Designing an antibody against a YCII-related protein

An aspartate sits in a loop of the target, between a proline-rich stretch and a helix bearing more acidic residues. That loop, the helix and a second loop form the site on this YCII-related domain-containing protein from the Terrabacteria group.

Target sequence: MAYFVLKFVPHRPDFPADLSDAESSVMNEHFAYWQKRLKDGVAVVYGPVGDPAGVWGLAVVEVGAHADALALRDGDPVVAGGLGVTEVYPMLNALVR

Starting antibody Fv: VH: QVQLVQSGAEVKKPGSSVKVSCKASGGSIYKSAVSWVRQAPGQGLEWMGWIIRFFRAANYAQKFQGRVIITADESSNTAYMELNSLKSEDTAVYYCAKGSRIESVTGGYKRSSSGDIWGQGTMVTVSS VL: DIVLTQTPLSLPVSLGDQASISCRSSQSLSDPNIRLSLHWYLQKPGQSPKLLIYKVSNRVSGVPDRFSGSGSGTDFTLKISRVEAEDLGVYFCSQETATFGWTFGAGTKLELK

Predicted structure:
């Protein structure tokens, strides 16, 4: 049991304002992807972060190994759909509900 | 071309609530940041908050936190601003606004402002 | 909190004059930790605000080229090379944050002498 941060960094600086039809299609798949991981207990929390340098996406996951977190990154529709890149970081400690 | 049409003027008593609508035509507001701005008579512009309904995300200016609720309905293509516990100083014209994408001939993306398209305004008068 | 200071608050002109309006921000656009966009609006009596200049210097389609915006850091200027009657009204500068919050200056009323 280990916890990882997945940080999705969008390519366009004004994300998520004024989504195109192509972007919104990818975002719908992305929402479904993480809703399932929340329901399955893989995702602890998921949502956009209001960083004054630009909005980015957060997911915190509980998985067995680092390779499992990388697979979650690679399976995310926003990565496959080219909307940005996701950085993966191990949490050095995690206190959860 | 997107147009925003707001509901009509309202006269309200102190302590009541008002809900102003902002209906879009010529394009969807569901995926856009829709902002609300007010202007008291003879005064400047004051931002109240925004919603991006697609993300189920809203944020409010600190001054209005707890009194304002901004919502949007996808099927009617309409945003709403509800202001509760009205006071005489809430007498103002209330505007909705949204941005638009500007694409170049080469397919690049540029975004002008969240305030590119404005509704006509709704006068809300709060008096006894 | 970001504060935008406009000067002057009232700018009396004759038609054909050049007009210059200043906007100073408490938060620099060059700060790498905060992404900000600066815009200019005109509001004519009884009308909604109209976006004129976005991101410091870009004119919205249909805005005459007698309008120009410039500046960097904390100091920004809107110029009108030859004022026409249709230019009269109140000009606002505005900063928009990366999280879509807005700040407005107090406005500058461009009016006939």
């Amino acid at each position: 049991m280990a916890y990882f941060v997945l940080k999705f960094v969008p390519h366009r600086p004004d994300f998520p304002a004024d989504l195109s039809d192509a972007e919104s299609s990818v975002m719908n798949e992305h929402f479904a992807y993480w809703q399932k991981r929340l329901k399955d207990g893989v995702a602890v929390v998921y949502g956009p972060v209001g960083d004054p340098a630009g909005v980015w996406g957060l997911a915190v996951v509980e998985v067995g190994a680092h390779a499992d977190a990388l697979a979650l990154r690679d399976g995310d529709p926003v990565v496959a759909g080219g909307l940005g890149v996701t950085e993966v970081y191990p949490m050095l400690n995690a206190l959860v509900r | 071309q997107v147009q925003l049409v707001q509901s009509g003027a309202e006269v309200k008593k102190p302590g009541s609530s008002v809900k102003v609508s902002c209906k879009a035509s010529g394009g969807s507001i569901y995926k856009s940041a829709v902002s609300w701005v007010r202007q008291a008579p003879g005064q400047g512009l004051e931002w109240m908050g925004w919603i991006i309904r697609f993300f189920r995300a809203a944020n409010y200016a600190q001054k209005f936190q707890g009194r304002v609720i901004i919502t949007a309905d996808e099927s009617s293509n309409t945003a709403y601003m509800e202001l509760n516990s009205l006071k005489s100083e809430d007498t103002a014209v209330y505007y909705c606004a949204k941005g638009s994408r500007i694409e170049s001939v080469t397919g690049g993306y540029k975004r002008s402002s969240s305030g590119d398209i404005w509704g006509q305004g709704t006068m809300v008068t709060v008096s006894s | 909190d970001i504060v935008l200071t406009q000067t002057p608050l009232s700018l009396p002109v004759s038609l054909g004059d050049q007009a210059s309006i200043s906007c100073r921000s408490s938060q620099s656009l060059s700060d790498p930790n905060i992404r900000l966009s600066l815009h200019w609006y005109l509001q004519k009596p009884g009308q909604s605000p109209k976006l004129l200049i976005y991101k410091v210097s870009n004119r919205v389609s249909g805005v005459p080229d007698r309008f120009s915006g410039s500046g960097s850091g904390t100091d920004f200027t809107l110029k009108i090379s030859r004022v026409e009657a249709e230019d009269l009204g109140v000009y606002f500068c505005s900063q928009e944050t990366a999280t879509f919050g807005w700040t407005f200056g107090a406005g500058t009323k461009l009016e006939l002498k």

Residues are numbered sequentially along each chain. All structures and changes in binding here are predictions, not measurements. Each step makes one mutation in the parent, the best design so far, and is compared with it.

Is glycine in place of heavy-chain Lys31 likely to make the binder stickier toward the target?

Result: No, likely far less sticky. In the parent, this CDR-H1 lysine forms a salt bridge with the target's Asp21 and both hydrogen-bonds to and rests against its Ser24. Glycine has no side chain for either job, and the variant cannot be placed reliably.

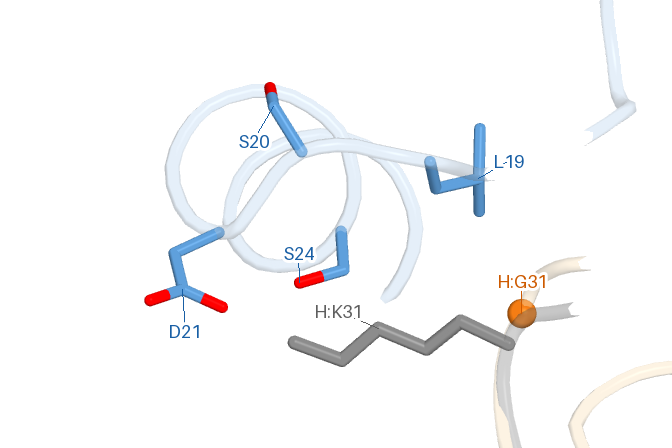
Glycine in place of heavy-chain Lys31, overlaid on the parent's pose near target Asp21 and Ser24, with the old residue gray, the new orange and the target blue. These views use one predicted model apiece and draw its polar contacts as dashes; the text follows the consensus of the predictions, so the two can differ.

True or false: threonine in place of heavy-chain Tyr109 would cost the binder some of its binding.

Result: False; predicted binding is about the same. The CDR-H3 tyrosine lies against the target's Arg12 and hydrogen-bonds to it. The shorter threonine makes no lasting contact, and heavy-chain Arg101 leaves target Ser20, so these interactions seem dispensable. The parent stays.

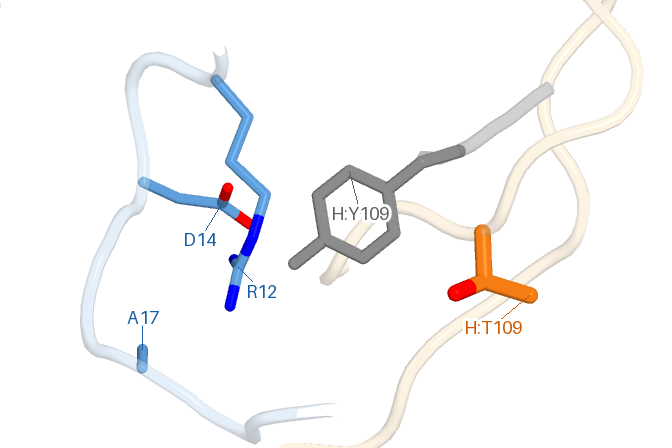
Threonine in place of heavy-chain Tyr109, with target Arg12, Asp14 and Ala17.

Does serine in place of heavy-chain Lys31 make this a weaker binder?

Result: Yes, it is predicted to be far weaker. Serine can hydrogen-bond, but it is short and uncharged, so it cannot reproduce the salt bridge to target Asp21. No trustworthy pose emerges.

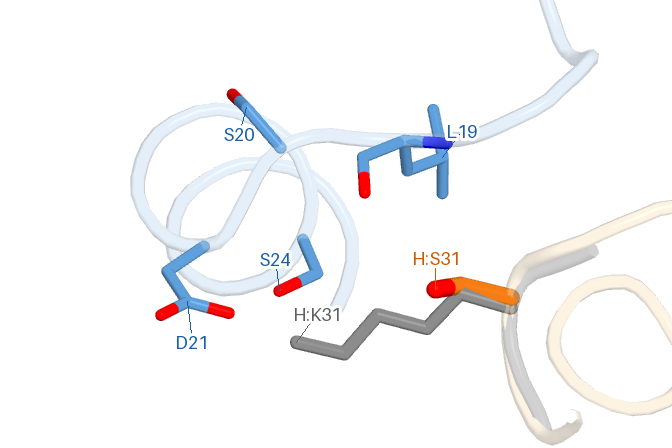
Serine in place of heavy-chain Lys31, overlaid on the parent's pose near target Asp21 and Ser24.

Does tryptophan in place of light-chain Arg35 improve recognition of the target?

Result: No, predicted recognition worsens. This CDR-L1 arginine spans both target loops, touching Pro13 and Ala53 and hydrogen-bonding to their backbones, while its own backbone bonds to that of Pro52. The variant's pose is uncertain, but a rigid ring probably cannot match arginine's reach and many hydrogen-bond donors.

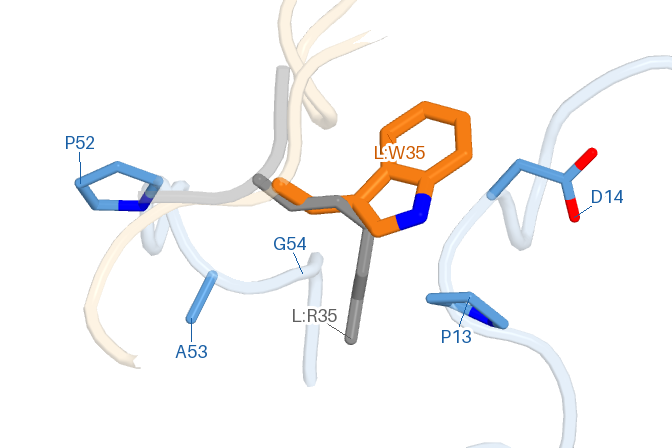
Tryptophan in place of light-chain Arg35, with target Pro13, Pro52 and Ala53.

Is asparagine in place of heavy-chain Lys31 bad news for binding?

Result: Yes, predicted binding suffers badly, and the complex has no dependable pose. An amide offers hydrogen bonds without lysine's length or charge. Polarity alone appears insufficient opposite target Asp21.

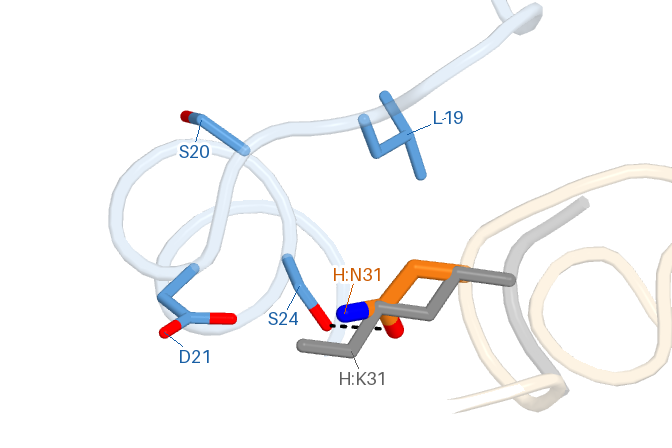
Asparagine in place of heavy-chain Lys31, with target Asp21 and Ser24.

Is the effect of isoleucine in place of light-chain Asn33 on affinity positive, negative or null?

Result: Strongly negative, in the prediction. The CDR-L1 asparagine only grazes target Pro52 and Ala53, and the variant cannot be positioned with confidence. Such faint contacts do not explain the loss; perhaps asparagine supports a loop shape that branched isoleucine disfavors.

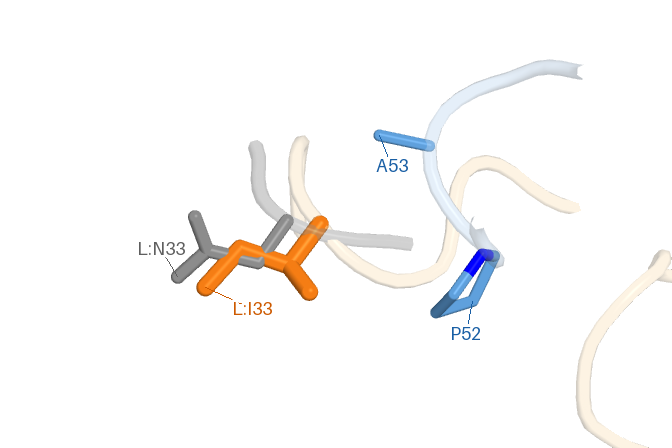
Isoleucine in place of light-chain Asn33, overlaid on the parent's pose near target Pro52 and Ala53.

Is leucine in place of light-chain Ala98 likely to make the binder stickier?

Result: No, likely about unchanged. The CDR-L3 alanine skims the target loop from Asp51 to Val55, whereas leucine brushes Asp14, Phe15 and Val55. Light-chain Phe100 trades target Pro16 for Pro52. Heavy-chain Arg101 loses its salt bridge to target Glu23 but escapes the like charge of Arg12. These shifts may cancel, and the parent stays.

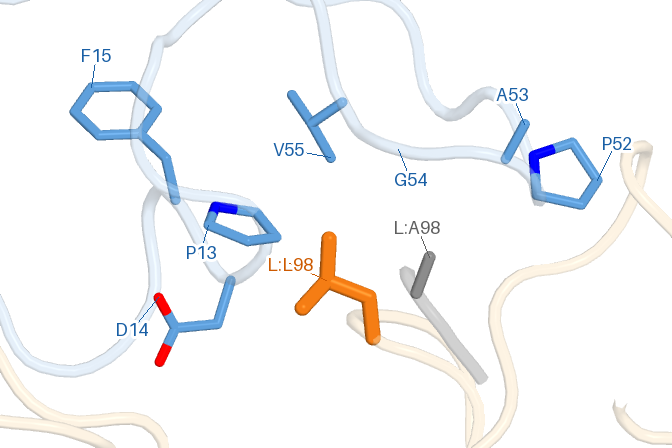
Leucine in place of light-chain Ala98, with target Asp14, Phe15, Pro52 and Val55.

True or false: leucine in place of light-chain Ile34 would cost the binder some of its binding.

Result: True, predicted binding falls. Both side chains sit against target Pro52 from CDR-L1, so the contacts do not account for the difference. Isoleucine's branching next to the backbone may suit the proline ring or its own loop better.

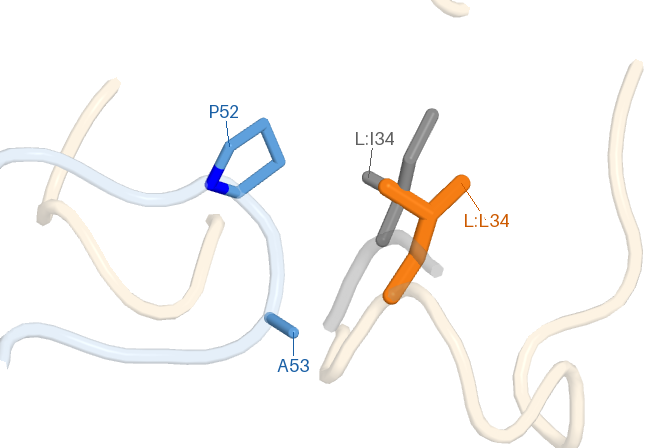
Leucine in place of light-chain Ile34, with target Pro52 and Ala53.

Does leucine in place of heavy-chain Phe54 make this a weaker binder?

Result: Yes, weaker by prediction, with an uncertain pose. The CDR-H2 phenylalanine covers a largely nonpolar patch formed by target Leu19, Ser24, Met27, Asn28 and Phe31. Leucine is also hydrophobic, but probably lacks the broad, flat face needed to cover it.

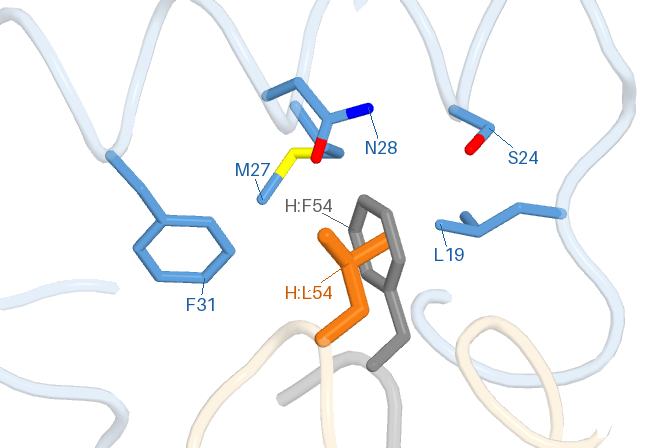
Leucine in place of heavy-chain Phe54, with target Leu19, Met27 and Phe31.

Does glutamine in place of light-chain Ile34 improve recognition?

Result: No, modelled recognition worsens. Polar glutamine gives up isoleucine's contact with target Pro52. Neighboring light-chain Arg35 loses its backbone bond to that proline, and heavy-chain Arg101 leaves target Ser20. Taken with leucine, this suggests that both shape and nonpolar character matter here.

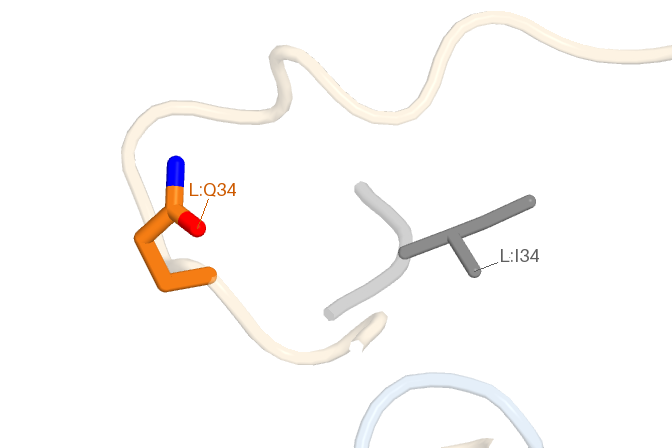
Glutamine in place of light-chain Ile34, with the parent overlaid on the new pose and no target residue near enough to draw.

Is tyrosine in place of light-chain Arg35 bad news for binding?

Result: Yes, predicted binding drops steeply, and no convincing pose is found. Like tryptophan, tyrosine is a stiff, neutral aromatic, and it presumably cannot replace arginine's bonds to the backbones of target Pro13 and Ala53.

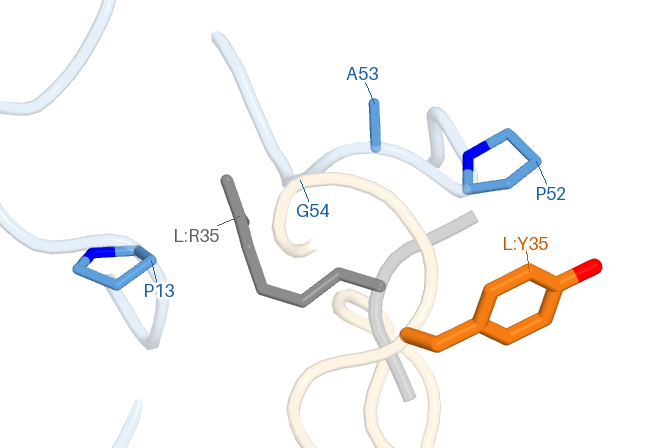
Tyrosine in place of light-chain Arg35, with target Pro13, Pro52 and Ala53.

Is the effect of aspartate in place of heavy-chain Ser32 on affinity positive, negative or null?

Result: Negative, as computed. The CDR-H1 serine hydrogen-bonds to target Asp18, the loop aspartate of this site. The variant's pose is unreliable, but replacing a donor with a negative charge would be expected to repel that residue.

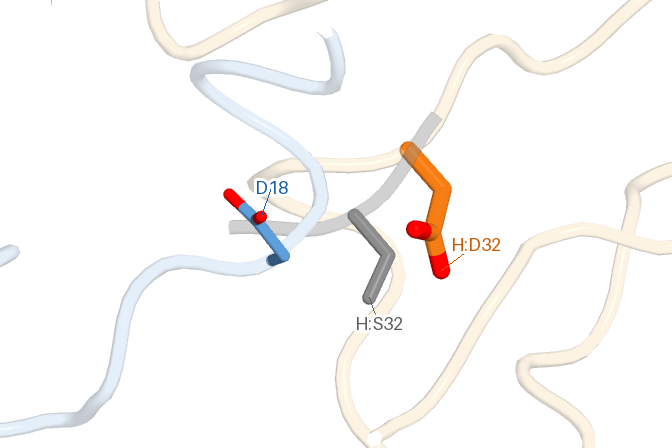
Aspartate in place of heavy-chain Ser32, with target Asp18.

Is arginine in place of heavy-chain Gly99 likely to make the binder stickier?

Result: Yes, likely stickier, and this variant becomes the parent. At this CDR-H3 position, both residues make only glancing contact with target Asp18. Heavy-chain Arg111 even loses its salt bridge to Asp18 and its contacts with target Asp14 and Ala17. The contacts leave the gain unexplained, though added positive charge plausibly suits this acidic loop.

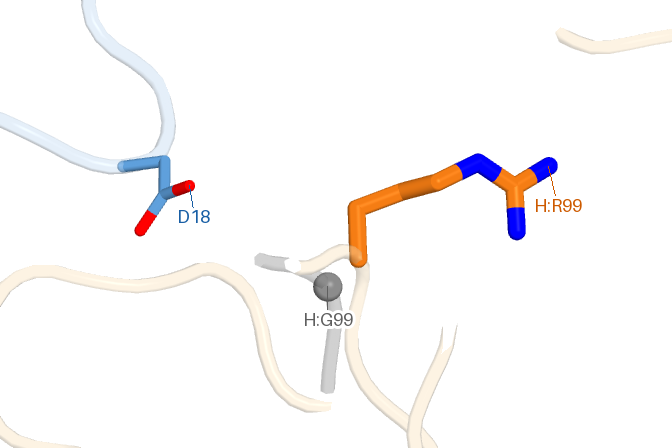
Arginine in place of heavy-chain Gly99, with target Asp18.

True or false: glutamate in place of light-chain Ser37 would cost the binder some of its binding.

Result: False; predicted binding is roughly retained. Neither residue holds on to the target from this CDR-L1 position. Heavy-chain Tyr109 gains contact with target Arg12, while light-chain Arg35 loses its bond to Ala53 and light-chain Lys55 its salt bridge to Asp14. An acid seems tolerable away from direct contact, but the parent stays.

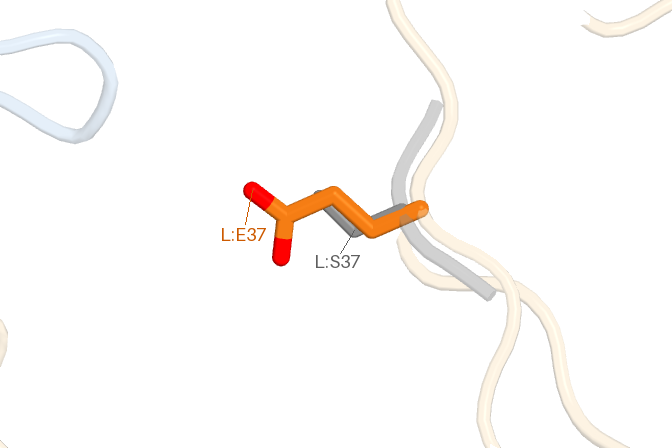
Glutamate in place of light-chain Ser37, with no target residue near enough to draw.

Does histidine in place of heavy-chain Lys31 make this a weaker binder?

Result: Yes, it is expected to be weaker. Histidine keeps lysine's contacts with target Leu19 and Ser24, but loses the salt bridge to Asp21 and a backbone hydrogen bond to Asp18. Light-chain Ala98 also leaves target Pro52. Histidine is mostly neutral, so all the replacements here point to a need for a long, positive side chain.

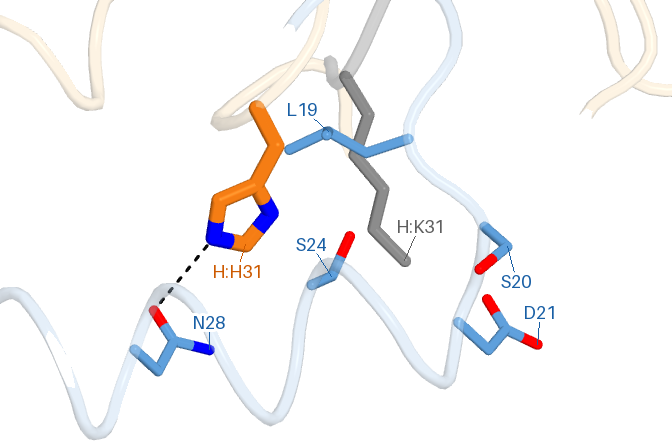
Histidine in place of heavy-chain Lys31, with target Leu19, Asp21 and Ser24.

Does leucine in place of heavy-chain Arg99 improve recognition?

Result: No, predicted recognition is far worse. Leucine grazes target Asp18 just as arginine does, but light-chain Asn33 and Arg35 lose their hydrogen bonds to target Ala53, and light-chain Lys55 its salt bridge to Asp14. Arginine beats both glycine and leucine, which suggests that charge, more than bulk, is what helps.

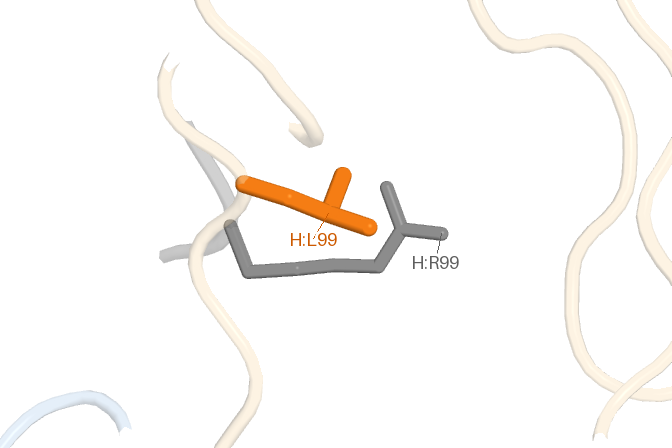
Leucine in place of heavy-chain Arg99, with no target residue near enough to draw.

Is isoleucine in place of light-chain Gly101 bad news for binding?

Result: No, good news: predicted binding rises, and this variant becomes the parent. Neither residue makes a persistent target contact from CDR-L3. However, heavy-chain Arg99 gains a salt bridge to target Asp14 and contact with Ala17, and heavy-chain Lys31 gains a backbone bond to Leu19. Light-chain Arg35 loses its bond to Ala53, and light-chain Lys55 its salt bridge to Asp14. The benefit looks indirect, perhaps from firmer positioning of the binding loops.

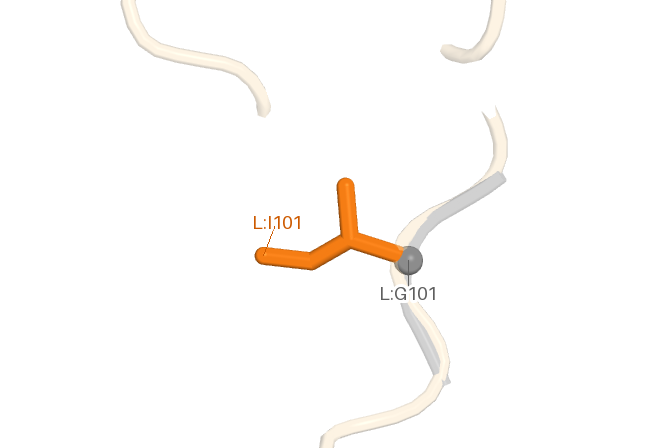
Isoleucine in place of light-chain Gly101, with no target residue near enough to draw.

Is the effect of threonine in place of heavy-chain Lys98 on affinity positive, negative or null?

Result: Strongly negative, by prediction. The lysine, at the base of CDR-H3, only skims target Asp18, and threonine loses even that. Heavy-chain Arg99 lets go of target Asp14 and Ala17, and heavy-chain Lys31 loses its backbone bond to Leu19. Lys98 may supply both useful charge and support for the loop.

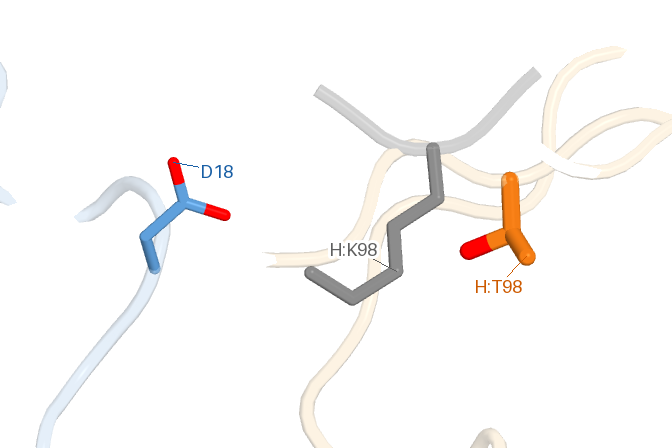
Threonine in place of heavy-chain Lys98, with target Asp18.

The best design carries two mutations, arginine in place of heavy-chain Gly99 and isoleucine in place of light-chain Gly101. It is predicted to bind far better than the starting antibody, with moderate confidence in the modelled interface.

Final sequence: VH: QVQLVQSGAEVKKPGSSVKVSCKASGGSIYKSAVSWVRQAPGQGLEWMGWIIRFFRAANYAQKFQGRVIITADESSNTAYMELNSLKSEDTAVYYCAKRSRIESVTGGYKRSSSGDIWGQGTMVTVSS VL: DIVLTQTPLSLPVSLGDQASISCRSSQSLSDPNIRLSLHWYLQKPGQSPKLLIYKVSNRVSGVPDRFSGSGSGTDFTLKISRVEAEDLGVYFCSQETATFIWTFGAGTKLELK

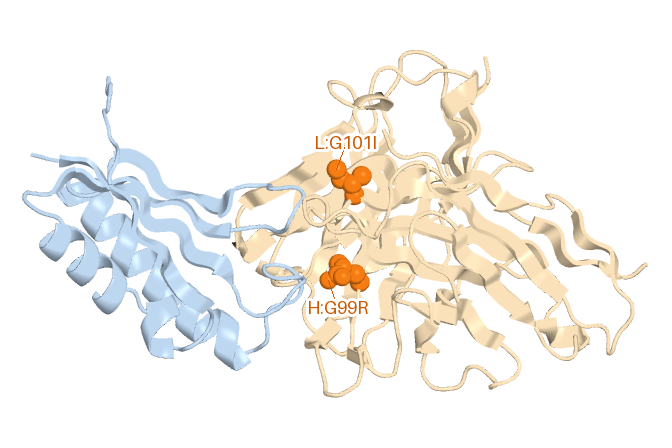
The whole final complex, with the target pale blue, the binder pale orange and the changed side chains as orange spheres.

What does this target want from a binder? The predictions favor long, positive side chains facing its acids: heavy-chain Lys31 at Asp21, and heavy-chain Arg99, which in the final design pairs with Asp14 and Asp18, with Lys98 beside it. They favor an aromatic ring at heavy-chain 54 over target Leu19 and Met27, a patch that heavy-chain Phe55 shares. On the light chain, they favor Asn33, Ile34 and Arg35 along target Pro52 and Ala53, the arginine also reaching Pro13, and isoleucine over glycine at 101, outside direct contact.

Heavy-chain 109 and light-chain 37 and 98 tolerate the replacements tried. The predictions argue against neutralizing heavy-chain 31, 98 or 99, putting an acid opposite target Asp18, substituting aromatics for light-chain Arg35, or assuming that a residue with little contact is free to change.